Client: What surface does the binder cover on this target, the molecular chaperone Skp from an unclassified Hymenobacter?
The target sequence is MEAVADTDKIAFVVSEELLNNYQAMKDARKSFEAKVKGWSNQNDAIGRQFQSAIQKYQQQAASLTPEQRAATEQQLEAQRVKGGQLQQQLQQKAAEEEARMTKQVLDRVDKQVALYGKENGYRLILISAPSGTIAYGRKDLDITKEVTAYLNKEYSAKKK
The starting binder is SSEVAALLRVLFYLEQQLQALQQQLARLEREYYRSGGGSPELEEKMKFLEKEIKEVKKMIKIYEKALKEARKQ

Consultant: It covers a long helical stretch. The binder's first helix runs from a hydrophobic patch at the target's F50, I54 and L76, past R80 and Q87, toward E98, while its second helix adds contacts near Q74 and R80. All structures and binding effects here are computed, not measured.

Client: Each mutant is compared with the parent, the best design so far. What does R71L do in the binder's second helix?

Consultant: It is expected to enhance affinity, so this mutant becomes the parent. The arginine lies against the target's Q74, whereas leucine packs on E73 and E77. Glutamates have nonpolar stems beneath their charged tips, and leucine probably suits those.

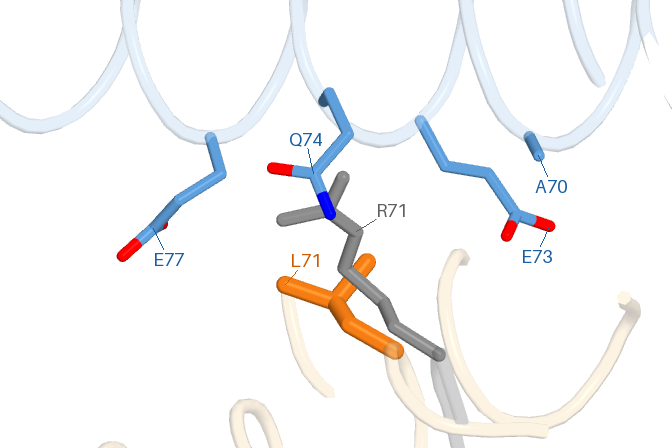
R71L beside the target's E73, Q74 and E77, with the old side chain gray, the new one orange and target residues blue. The close-ups each come from a single predicted structure, whose polar contacts are dashed; the description keeps to bonds found in a majority of the models.

Client: What about L8S, E15D and Q19S in the first helix?

Consultant: That mutant is a far poorer predicted binder, with no reliable placement on the target. In the parent, L8 fills the target's hydrophobic patch, E15 forms a salt bridge with R80, and Q19 hydrogen-bonds to N43 and Q87. All the replacements are shorter and may fall short of these partners, but their effects can't be separated.

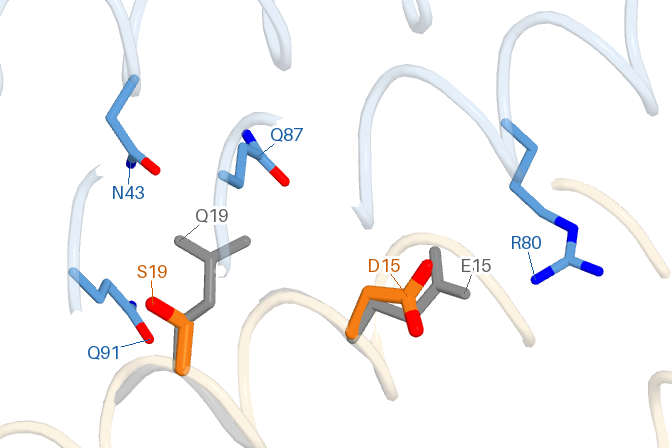
Q19S and E15D, laid onto the parent's pose, near the target's N43, R80 and Q87.

Client: And Q23E, R30K and L71Y?

Consultant: The modelled interaction gets weaker, so the parent stays. Position 23 only grazes the target's Q91 either way. Lysine keeps the salt bridge to the target's E98 but loses arginine's packing, and tyrosine merely brushes E73 and E77. Looser packing may be the cause, though contacts also shift elsewhere.

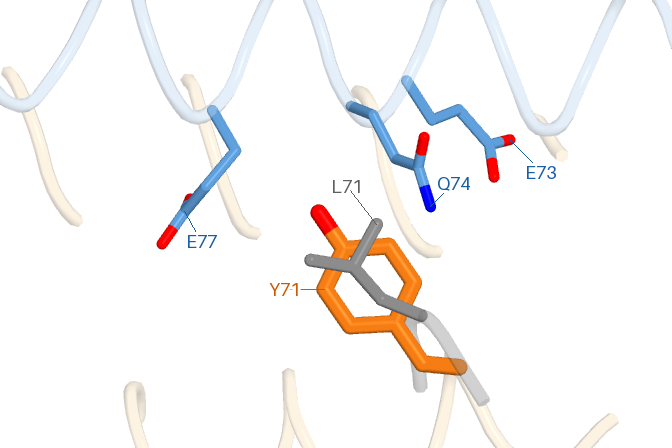
L71Y beside the target's E73, Q74 and E77.

Client: How do L8F, L11K and R30L fare?

Consultant: They are computed to be highly unfavorable, and the binder sits differently. F8 lands around the target's W39 and L90, away from leucine's patch. Position 11 trades packing on the target's R80 for a salt bridge to D44, and position 30 leaves E98 for R69. These contacts reflect the relocation and say little about each swap's local fit.

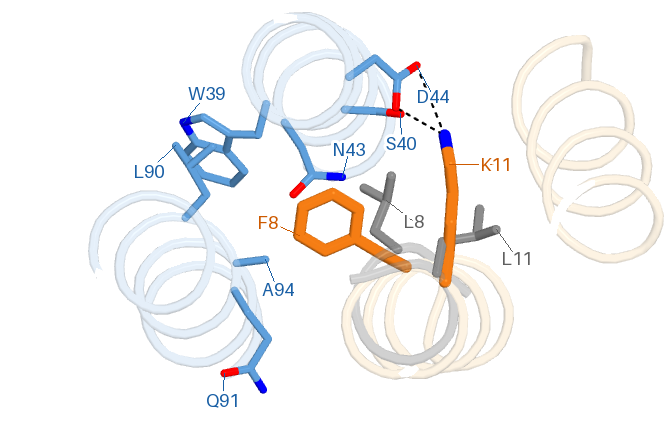
L8F and L11K near the target's W39, D44 and L90, with the old binder laid onto the new pose.

Client: What happens with R34L, toward the end of the first helix?

Consultant: It gives a better predicted binder and the new parent. The arginine sits close to the target's R29, positive against positive. Leucine packs on the target's T102 and L106, and the binder's S35 now meets P130. Relieving repulsion and burying nonpolar surface plausibly both contribute.

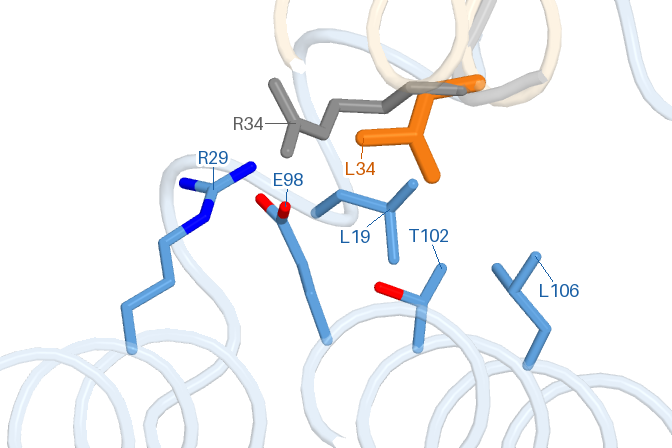
R34L among the target's R29, T102 and L106.

Client: What of F12A, L67D and L71I?

Consultant: These are expected to reduce affinity sharply, and the binder finds no dependable pose. The parent's F12 lies across the target's G47, F50 and Q51, where glycine leaves room for a ring that alanine cannot fill. D67 would put negative charge where leucine packs on the target's E77, and I71 reshapes the contact with E73 and E77. Any of these could contribute.

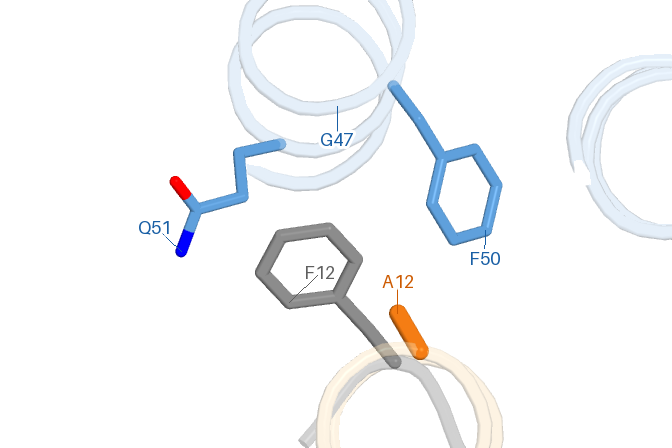
F12A, laid onto the parent's pose, facing the target's G47, F50 and Q51.

Client: What does E15Q do alone?

Consultant: Predicted binding is essentially unchanged, and the parent stays. Glutamine replaces the salt bridge to the target's R80 with a hydrogen bond and still packs against it. The negative charge seems dispensable when length and polarity remain.

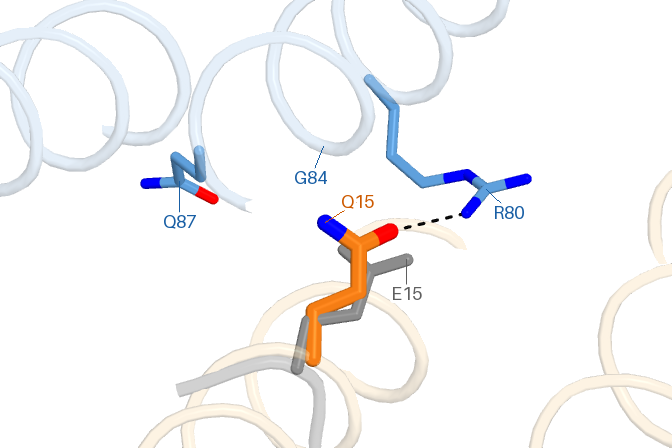
E15Q beside the target's R80, G84 and Q87.

Client: And L8H, S35T and L71M?

Consultant: The modelled interaction becomes much weaker, with no trustworthy pose. The parent loses L8 on the target's hydrophobic patch, S35 on P130, and L71 on E73 and E77 in this mutant. A polar histidine ring in that patch is a reasonable suspect, but it isn't isolated.

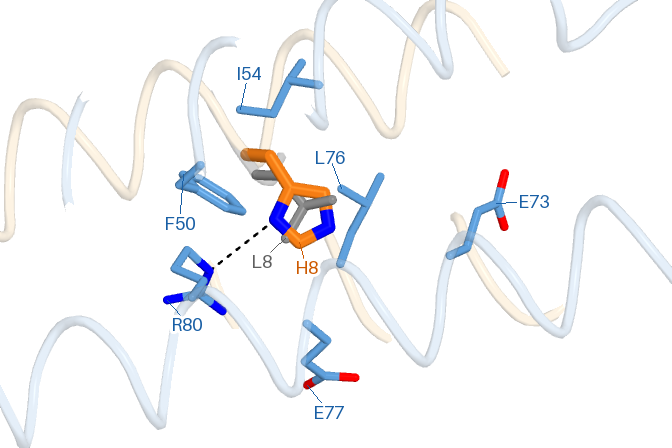
L8H among the target's F50, I54, L76 and E77.

Client: How about A5L, E15Q and R30A?

Consultant: This combination is computed to be favorable and is carried forward. Alanine at 5 reaches only the target's Q58, while leucine also covers I54. Q15 hydrogen-bonds to the target's R80, and A30 still packs on E98. The binder's L8 also picks up the target's E77, and L34 picks up M25. Since E15Q alone is neutral, the gain probably involves A5L, R30A or both.

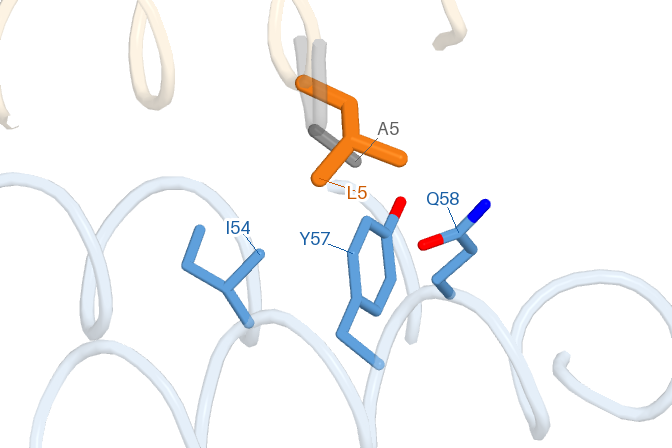
A5L beside the target's I54, Y57 and Q58.

Client: What comes of Q19F, R27L and S35Q?

Consultant: They are expected to help, and this mutant takes over as parent. Phenylalanine gives up glutamine's hydrogen bonds to pack on the target's S40, N43, Q87 and L90, while the binder's Q15 and Q16 now hydrogen-bond to Q87. Position 27 exchanges a salt bridge with the target's E98 for packing on F32, E33 and V36. Q35 makes only glancing contacts. Broader nonpolar coverage likely outweighs the lost contacts with the target's E98 and L106, though no swap earns the credit alone.

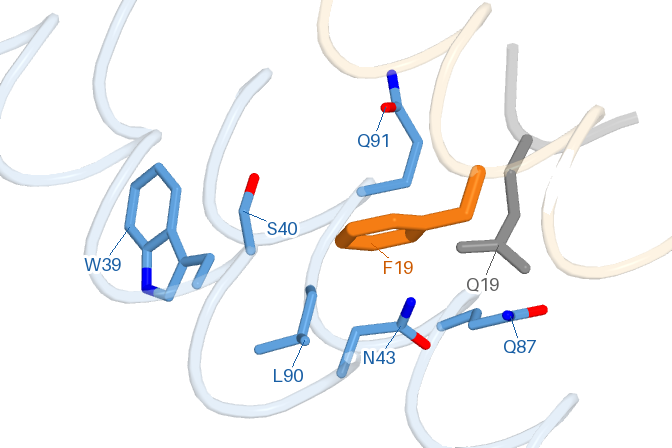
Q19F among the target's S40, N43, Q87 and L90.

Client: What about G36A, in the binder's loop?

Consultant: It is computed to be roughly neutral and isn't kept. Glycine skims the target's L19, and alanine skims S15 too, apparently too lightly to matter. The binder's Q23 loses its hydrogen bond to the target's S40 without evident cost.

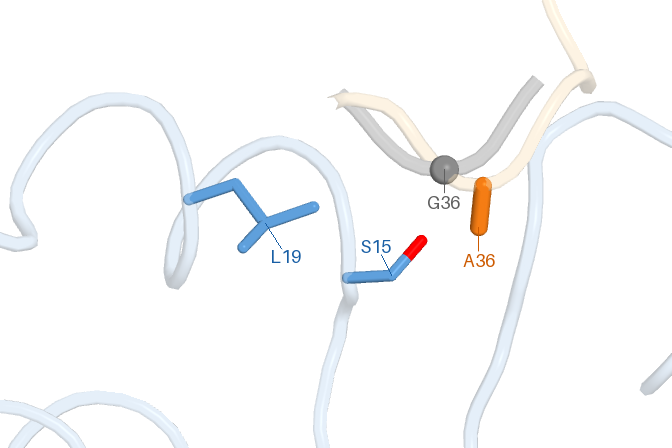
G36A near the target's S15 and L19.

Client: And F19L, A30V and E31T?

Consultant: Those are expected to hurt badly. Leucine at 19 keeps the target's N43 and Q87 but lets go of S40 and L90, and threonine loses E31's salt bridge to the target's R29. Valine extends alanine's contact with the target's F32 to E98 and M101, yet the binder's L27 slips off the target's V36. The lost ring, the lost charge pair or crowding at 30 could each be responsible.

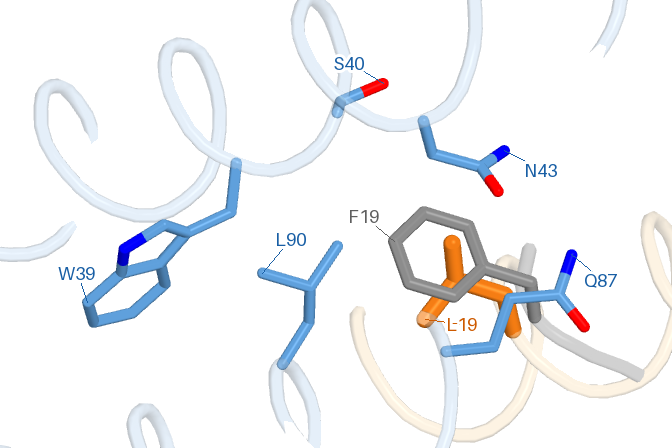
F19L among the target's S40, N43, Q87 and L90.

Client: How do L5R, Q16M and E31Q turn out?

Consultant: They make a much poorer predicted binder, whose placement is uncertain. Arginine brings charge to where L5 covers the target's I54, methionine cannot replace Q16's hydrogen bond to Q87, and glutamine cannot form the salt bridge to R29. E31 is again among the swapped positions, which is suggestive but inconclusive.

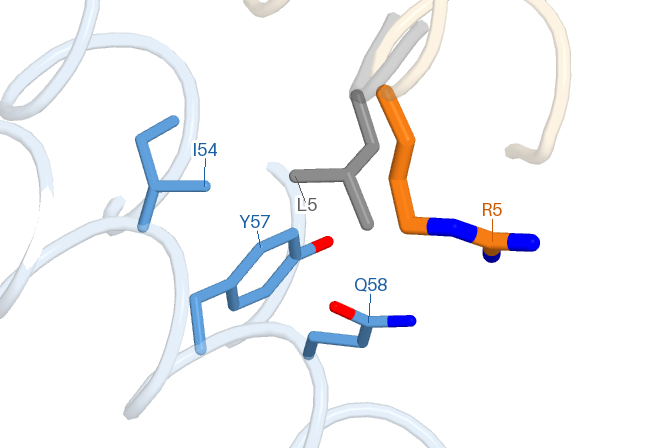
L5R, laid onto the parent's pose, near the target's I54, Y57 and Q58.

Client: What do L8I, A26E and L67I give?

Consultant: Expected affinity stays about level, so the parent remains. Isoleucine at 8 trades the target's I54 for F50 while keeping L76 and E77, and position 67 stays on E77. E26 keeps alanine's contact with the target's F32, adds packing on Q91, A94 and A95, and hydrogen-bonds to Q91, but it nears the like-charged E98. Gains and losses may cancel.

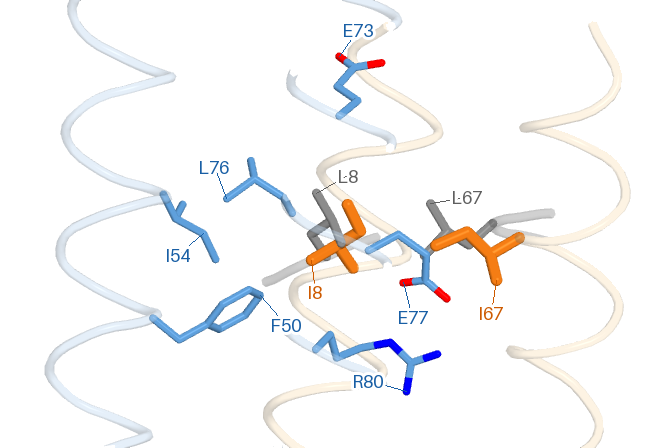
L8I and L67I near the target's F50, I54, L76 and E77.

Client: And L8I by itself?

Consultant: The modelled interaction gets far weaker. Isoleucine touches the target's F50 and E77 but misses both I54 and L76, and the binder's E64 and L71 lose packing on the target's R80 and E73. Branching near the backbone may fit this patch less well. The previous mutant tolerates the same swap, so its other swaps may compensate, though the contacts don't establish how.

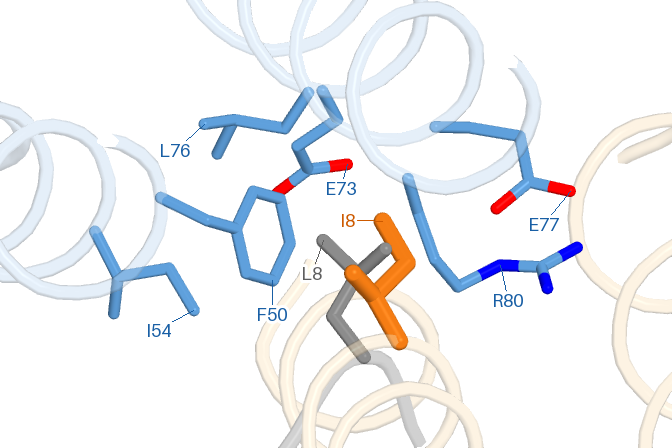
L8I among the target's F50, I54, L76 and E77.

Client: What about L11A, A26E and G36A?

Consultant: Predicted binding hardly moves, and the parent is retained. Alanine at 11 still packs on the target's R80, and A36 settles against E16. E26 again hydrogen-bonds to the target's Q91 while sitting near E98. The binder's Q23 and L34 lose the target's S40 and T102, respectively, perhaps offsetting the additions.

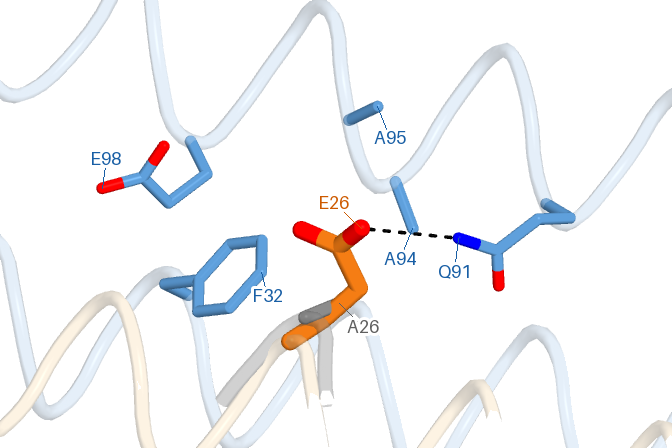
A26E among the target's F32, Q91, A94 and E98.

Client: Which design is best overall?

Consultant: The one carrying A5L, E15Q, Q19F, R27L, R30A, R34L, S35Q and R71L. It is a far better predicted binder than the start, with a confidently modelled interface.
Its sequence is SSEVLALLRVLFYLQQQLFALQQQLALLEAEYYLQGGGSPELEEKMKFLEKEIKEVKKMIKIYEKALKEALKQ

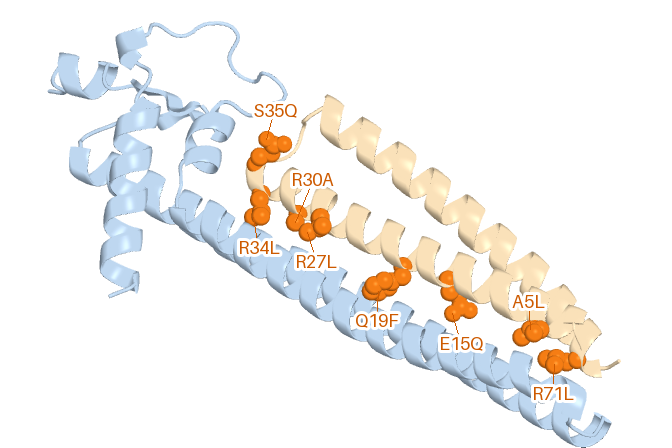
The final complex, with the target pale blue, the binder pale orange and side chains that differ from the start as orange spheres.

Client: So what does this target want from a binder?

Consultant: The predictions favor a long nonpolar stripe along the binder's first helix. Leucines at 5 and 8 cover the target's I54 and L76, and phenylalanines at 12 and 19 lie by its F50 and L90. Leucines at 27 and 34 extend the stripe over the target's F32, V36, M25 and T102, with a small alanine at 30 between them. On the second helix, leucines at 67 and 71 rest on the target's E77, the latter also on E73. The single swaps at 34 and 71 give the clearest evidence of gains, while most other preferences come from combinations.

Polar partners line that stripe: glutamine or glutamate at 15 and glutamate at 64 for the target's R80, glutamine at 16 for Q87, and glutamate at 31 for R29. The binder's positions 11, 26 and 36 appear more tolerant. The predictions argue against positive charge at 34, against replacing leucine at 8, even with isoleucine alone, and, more tentatively, against shrinking either phenylalanine, putting charge at 5 or removing it from 31.